Researcher: The target is a bacterial hydrolase: MNFNDKLILAIDFDGTIVDDAYPKIGRPKLFAFETLKRLQQDGHRLILWTYRSDVRLQEAVDFCQDNGLNFYAVNRSFPEEEFDSSKSRKIHADLFIDDRNIGGFIGWGEVYQILSNPNYNPLKLEKKKGFFYFFRR

The starting nanobody, numbered sequentially along its chain, is: EVQLVESGGGLVQTGGSLRLSCTASGSLYRIPNPGWYRQVPGTQYELVAGIIGGSTLLYEDSVKGRFTISRDNAKNTLYLQMNSLKPEDTGMYYCAGKRPGGREESWGQGTQVTVSS

Predicted complex (target, then binder):
């Protein structure tokens, strides 16, 4: 993988950027906006990929804009995309960041480290249990 | 889950200093990206200062140069040194963090900071 590759990131809203309180907007998740703004500053493209529609979608977009975050595209692969029945409903993105992952959401601080810090090694999280590592193979 | 307890808030005059402490009931090692947040009632929570990955420090623009976040893992404590305090720094201050892969964020109950003119 080219370490300087810029990614297209699909970002869920309720439960990921904010606490899930749909149809209301919950409290921002820890480091959510700080991480997303850093990723955008680094040249990544952010797509808002949410179940919200109509007024509830505009509310989420406005909320993010009020927090200094503007998406490359909303619920589409690129800004000019028009939906028709001949096209895939799944957007084209390199990574999907969502609270509904089987393993759970790792948290925005971890996302920040994985995507913004070239020296970060997530496998070092258990160093204080070094003996355990030797038996894990 | 880890329980977080804040202390060190109080009433202080403009230009004064306070040091907030946050003690973790479990191990602070399990919260690699802790932060301090504040809220004036009726407003949104805002990040004041955070530590990401033990070495990346984040500060809200209005506190940069006046506030310093630090952690002492041996004492299981997160600190916020607040200098040159202003009335607009008044609010409830919370220590918060998340275990990687955990389902919920951990938040303390908060400690009040009031800066008089």
């Amino acid at each position: 993988m080219n370490f300087n590759d810029k990614l297209i990131l699909a970002i869920d809203f309720d439960g990921t950027i904010v606490d899930d309180a749909y149809p209301k907007i919950g409290r921002p998740k820890l480091f959510a906006f700080e991480t997303l703004k850093r990723l955008q500053q680094d040249g990544h493209r952010l797509i808002l990929w949410t179940y919200r529609s109509d007024v509830r979608l505009q509310e989420a977009v406005d909320f993010c804009q009020d927090n200094g975050l503007n998406f490359y595209a909303v619920n589409r692969s690129f800004p000019e995309e028009e939906f028709d029945s001949s096209k895939s409903r799944k957007i084209h993105a390199d990574l999907f960041i969502d609270d509904r992952n089987i393993g759970g959401f790792i948290g925005w601080g971890e996302v920040y480290q994985i995507l913004s810090n070239p020296n970060y090694n997530p496998l070092k999280l258990e160093k204080k249990k070094g003996f355990f590592y030797f038996f894990r193979r | 889950e880890v329980q977080l307890v804040e202390s060190g808030g109080g009433l202080v005059q403009t230009g004064g200093s306070l040091r907030l402490s946050c003690t973790a009931s479990g191990s602070l090692y399990r919260i690699p990206n802790p932060g301090w947040y504040r809220q004036v009632p009726g407003t949104q929570y805002e990040l004041v200062a955070g530590i990401i990955g033990g070495s990346t420090l984040l500060y809200e623009d209005s506190v940069k140069g006046r506030f310093t976040i630090s952690r002492d893992n041996a004492k299981n404590t997160l600190y916020l040194q607040m200098n040159s305090l202003k009335p607009e720094d008044t609010g409830m201050y919370y220590c918060a963090g998340k275990r990687p892969g955990g389902r919920e964020e951990s938040w303390g109950q908060g400690t009040q900071v009031t800066v008089s003119s």

Modeller: All structures and binding effects here are computed, not measured, and reflect how a structure prediction model judges the interface.

Researcher: The first design makes K98S, G101M and E105Q in the binder's CDR3. K98 rests on target G107, and G101 grazes target G103, F105 and I106. E105 lies against target K29 and L30 near the like-charged D19, hydrogen-bonding to L30's backbone. What happens?

Modeller: It is predicted to bind far more weakly, so the starting design remains the incumbent. No reliable pose emerges. Shortening the lysine and removing an acid beside target K29 could both cost something.

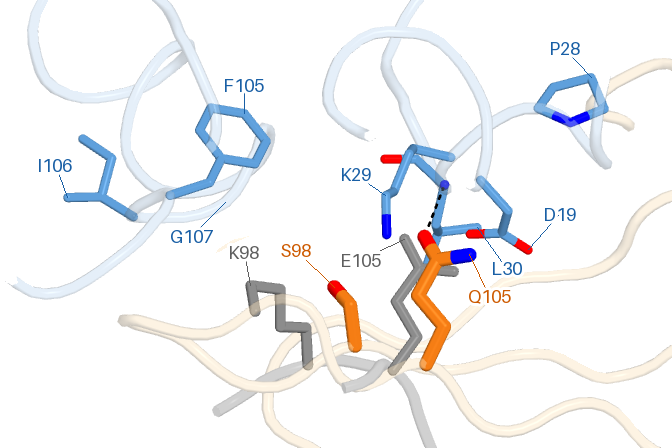
Binder E105Q and K98S near target D19, K29, L30 and G107, with old side chains gray, new ones orange and target residues blue. Only one of the repeated predictions is pictured each time, with dashes for its possible hydrogen bonds; the text counts only contacts that most of the models share.

Researcher: What about I52H and L58F in CDR2? I52 sits against target F31, G109, Y112 and Q113, and L58 also meets F31.

Modeller: Predicted binding is much weaker, with no settled placement. This largely nonpolar patch may suit aliphatic side chains better than rigid rings, one of them polar.

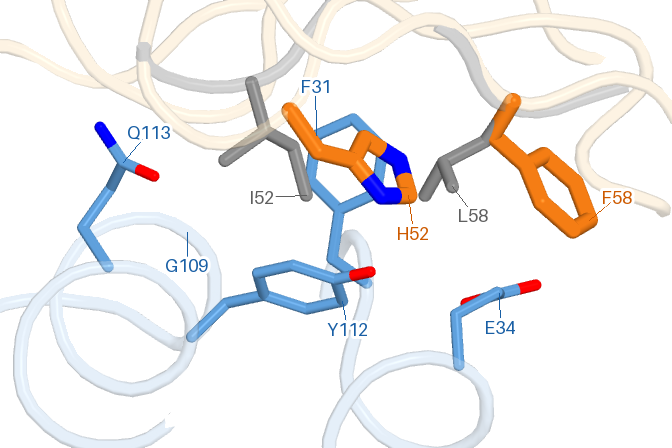
I52H and L58F overlaid on the earlier pose, beside target F31, G109 and Y112.

Researcher: And R99E with E105D in CDR3? R99 has no lasting target contact, while E105 touches target K29 and L30.

Modeller: This design is predicted to bind more tightly and becomes the incumbent. D105 keeps the packing and hydrogen bond with target L30, still near D19. Binder E104 also nears target D19 but gains a salt bridge to K29, and framework Q44 hydrogen-bonds to target N67. The shorter acid may let the loop settle differently, though the charge reversal at 99 could contribute.

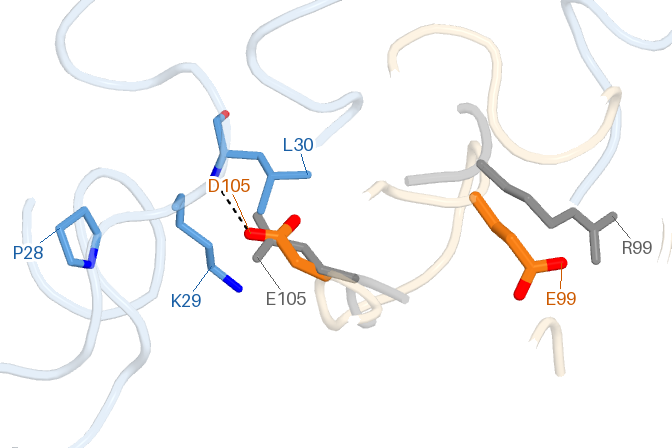
E105D and R99E, shown with target P28, K29 and L30.

Researcher: Next come L58Y, R103Y and E104R. L58 touches target F31, R103's backbone hydrogen-bonds to target K29, and E104 makes that salt bridge.

Modeller: The design is expected to bind far more weakly than the incumbent, and its pose is uncertain. E104R puts a positive charge where an acid paired with target K29, a plausible penalty, but either tyrosine could matter too.

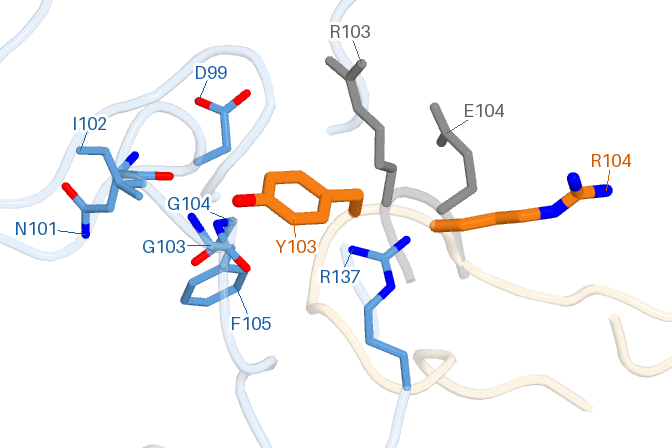
R103Y and E104R laid onto the earlier pose, near target D99, F105 and R137.

Researcher: How do R30K, L58R and G101S fare? R30 in CDR1 brushes target R137, L58 leans on target F31, and G101 has no consistent partner.

Modeller: Much weaker binding is predicted, without a dependable pose. A likely problem is placing charged arginine where leucine covered an aromatic ring, although the other substitutions are not ruled out.

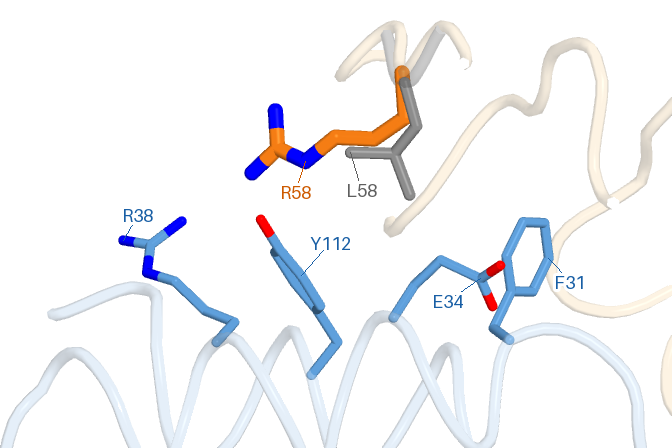
L58R superimposed on the earlier pose, with target F31, E34, R38 and Y112.

Researcher: Take Y29A with K98Y. Y29 in CDR1 has no stable contact in the incumbent. K98 rests on target G107 and hydrogen-bonds to the backbone of target F105.

Modeller: The pair is predicted to bind more tightly, and both substitutions are carried forward. Y98 lies against target L30, G107 and E110, hydrogen-bonding to E110 and the backbones of W108 and G109. Binder N33 and P100 also engage target E110, while D105 takes over the salt bridge to target K29 from E104. Tyrosine probably helps by combining a broad ring with a hydrogen-bonding hydroxyl, though its effect is not separated from Y29A.

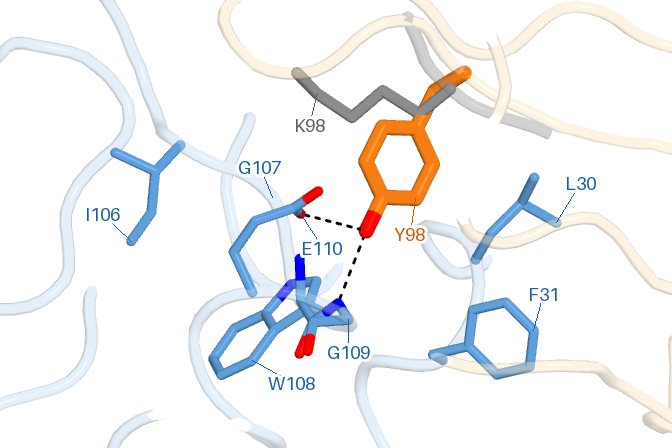
K98Y among target L30, G107, W108, G109 and E110.

Researcher: What of P32L, G102F and D105S? P32 skims target E110, and G102 skims target F105. D105 pairs with target K29 and holds L30 through packing and a hydrogen bond.

Modeller: Modelled binding is far weaker, and no trustworthy pose results. Serine cannot keep the salt bridge, and replacing proline and glycine may also reshape the loops.

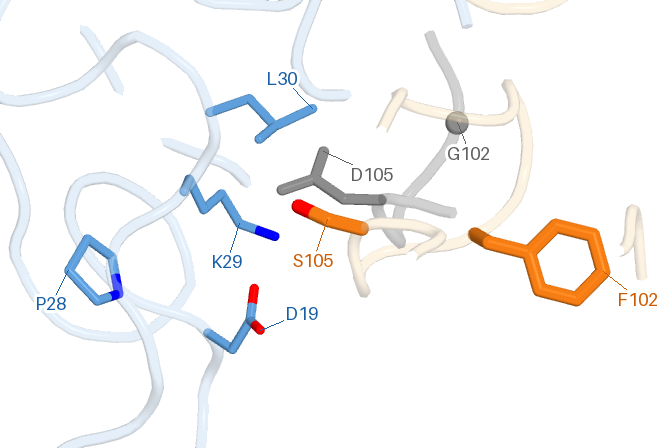
D105S and G102F, with target D19, P28, K29 and L30.

Researcher: Another design combines P100H, R103N and D105V. P100 touches target E110, R103's backbone bonds to target K29, and D105 engages target K29 and L30.

Modeller: It is predicted to bind much more weakly, with its placement unresolved. Valine offers target K29 no charge, and losing the proline could loosen CDR3.

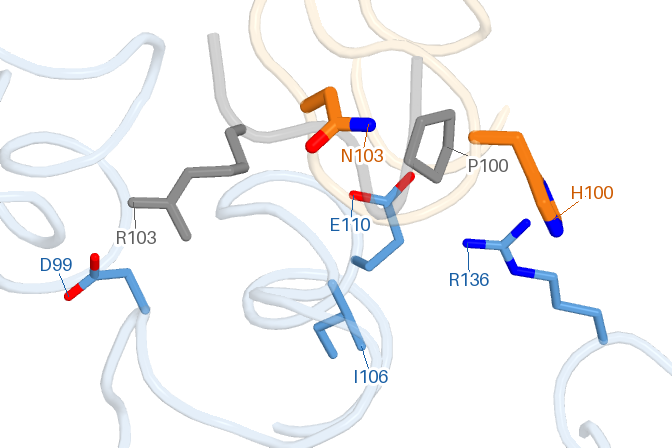
P100H and R103N overlaid on the earlier pose, near target D99, I106, E110 and R136.

Researcher: And N33G with D105G? N33 in CDR1 meets target F31 and hydrogen-bonds to E110. D105 has its contacts with target K29 and L30.

Modeller: Far weaker binding is expected here, with no convincing pose. Glycine removes both contacting side chains and adds flexibility, which probably makes the bound shape harder to hold.

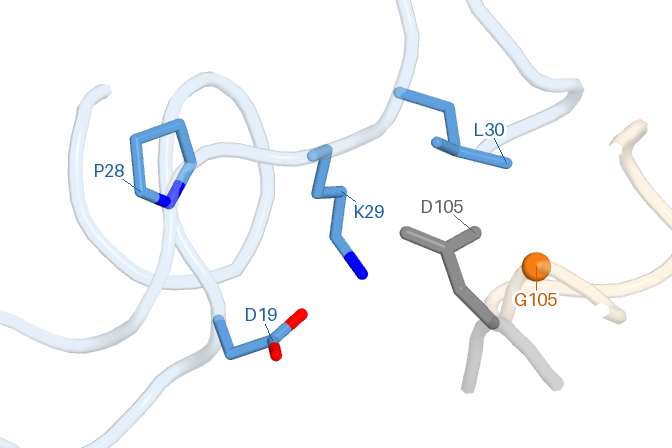
D105G beside target D19, P28, K29 and L30.

Researcher: Consider G50E, Y98R and D105E. G50 in CDR2 just reaches target F31, Y98 spans target L30 and G107 through E110, and D105 pairs with target K29.

Modeller: This is predicted to bind much more weakly, and no clear pose emerges. Glutamate at 105 is compatible with the starting interface, so suspicion falls more on losing the tyrosine or putting an acid beside target F31.

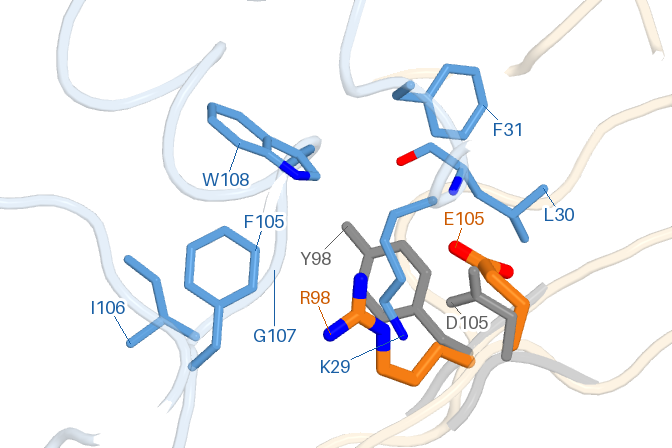
Y98R and D105E laid onto the earlier pose, with target K29, L30, G107 and W108.

Researcher: What happens with N33H, P34I and R103Y? N33 contacts target F31 and E110, P34 grazes F31, and R103 has its backbone bond to target K29.

Modeller: Tighter binding is predicted, making this the incumbent. H33 keeps the contact with target F31 and the hydrogen bond to E110, and now also packs against G109 and E110. I34 only brushes target F31, Y103 only brushes target K29, and binder P100 leaves target E110. Histidine may fill the space better while staying polar, but the three substitutions are not separated.

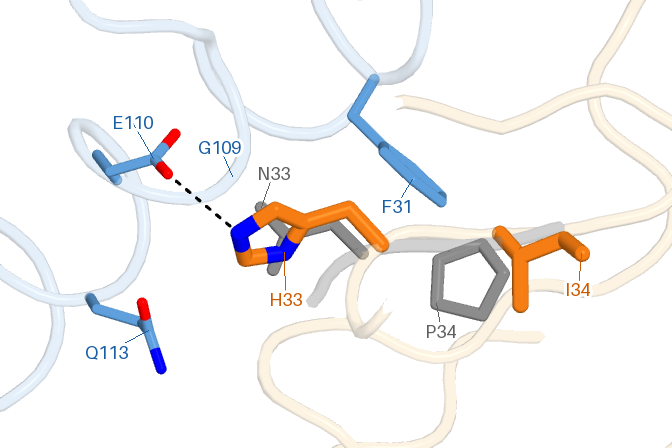
N33H and P34I near target F31, G109, E110 and Q113.

Researcher: How about G50I and I52Q? G50 makes scant contact with target F31, whereas I52 covers target F31, G109, Y112 and Q113.

Modeller: The design is predicted to bind far more weakly, and the nanobody shifts. I50 meets target F31 and E34. Q52 keeps target G109 and bonds to Q113 through its own backbone, but loses both aromatic partners. Despite some new contacts elsewhere, framework Q44 and Y45 lose target F63, N67 and R27. Bulk at 50 or polarity at 52 may unseat the binder.

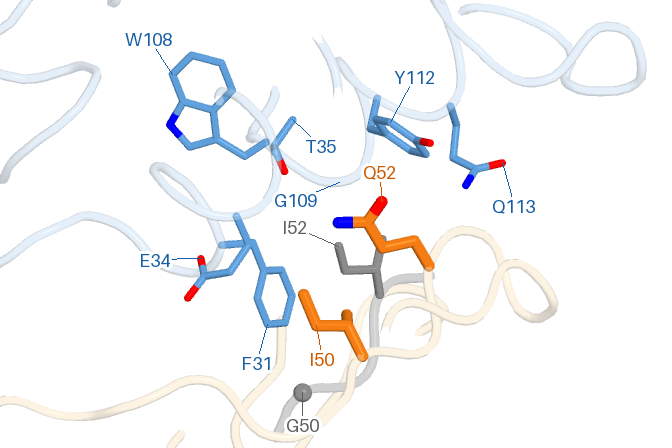
I52Q and G50I, with target F31, E34, G109, Y112 and Q113.

Researcher: Then I51Y, I52G and G97L? I51 lightly touches target F31, G97 lightly touches target L30, and I52 covers the same patch.

Modeller: Computed binding is much weaker, with a displaced pose. Y51 and L97 remain marginal, and G52 hardly reaches the target. Some new contacts form, but binder H33 loses target E110 and L58 loses target Y112. Removing the isoleucine probably leaves a gap that disturbs its neighbours.

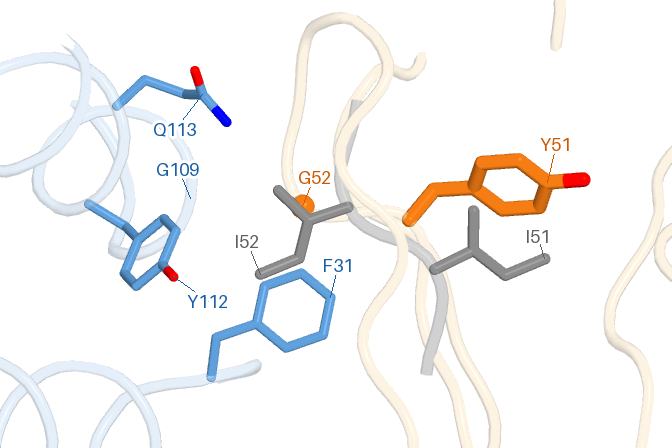
I52G and I51Y beside target F31, G109, Y112 and Q113.

Researcher: What about I34T, I52M and G53A? I34 grazes target F31, G53 grazes target Q113, and I52 lies against both, plus G109 and Y112.

Modeller: Predicted binding is essentially unchanged, so the incumbent stays. M52 retains target F31, G109 and Y112, while T34 remains peripheral. A53 touches target Y120, and its backbone bonds to Q113. Binder Y37 trades contacts, H33 loses target F31 and A96 loses target L30. Flexible, nonpolar methionine seems a workable stand-in, with gains and losses perhaps cancelling.

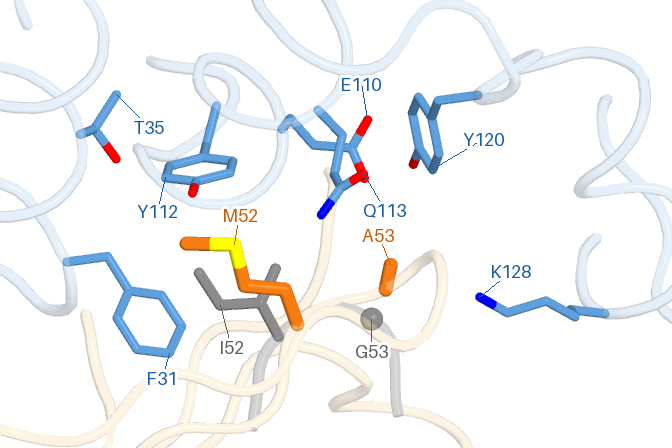
I52M and G53A near target F31, Y112, Q113 and Y120.

Researcher: And I52F with G97K? I52 sits on the patch around target F31 and Y112, and G97 scarcely meets target L30.

Modeller: This design is predicted to bind far more weakly. F52 still contacts target F31, G109 and Y112, and K97 only skims L30. However, binder Y98 loses its hydrogen bonds to target G109 and E110, and L58 loses target Y112. The larger ring or the added lysine may push these neighbours out of place.

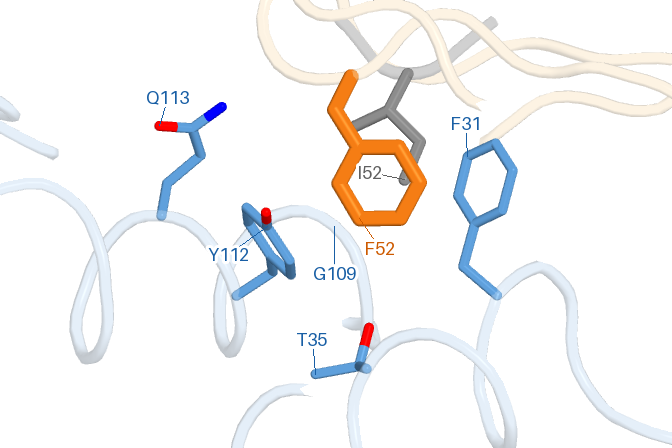
I52F with target F31, G109, Y112 and Q113.

Researcher: Which design comes out best overall?

Modeller: The one carrying Y29A, N33H, P34I, K98Y, R99E, R103Y and E105D. It has a confidently modelled interface and is predicted to bind far more tightly than the start: EVQLVESGGGLVQTGGSLRLSCTASGSLARIPHIGWYRQVPGTQYELVAGIIGGSTLLYEDSVKGRFTISRDNAKNTLYLQMNSLKPEDTGMYYCAGYEPGGYEDSWGQGTQVTVSS

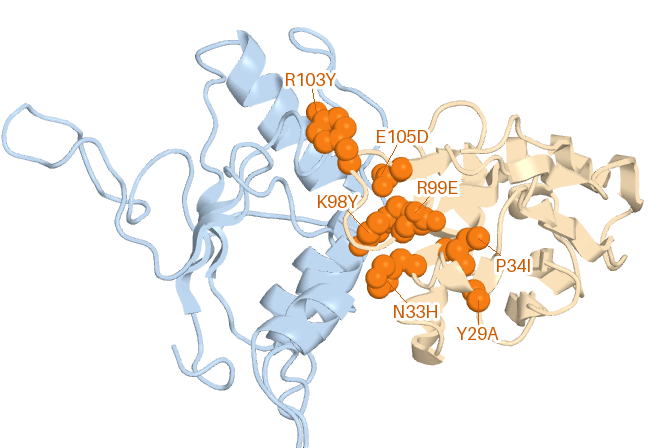
The final complex, with the target pale blue, the binder pale orange and side chains that differ from the start as orange spheres.

Researcher: So what does this target want from a binder?

Modeller: The predictions favor nonpolar cover for target L30, F31 and Y112, bordered by polar contacts. Because substitutions come in groups, each preference is an inference. On the binder, they point to tyrosine at 98 and histidine at 33 to pack and hydrogen-bond around target G109 and E110, and aspartate at 105 for target K29 and L30. Position 52 suits isoleucine, or perhaps methionine, alongside leucine at 58. Framework Y37, Q44, Y45, L47 and W107 also carry the interface, though no alternatives are tried.

Designs are predicted to bind more weakly when they remove the acid at 105, enlarge G50 or G97, put a ring or charge at 58, or make 52 polar, aromatic or tiny.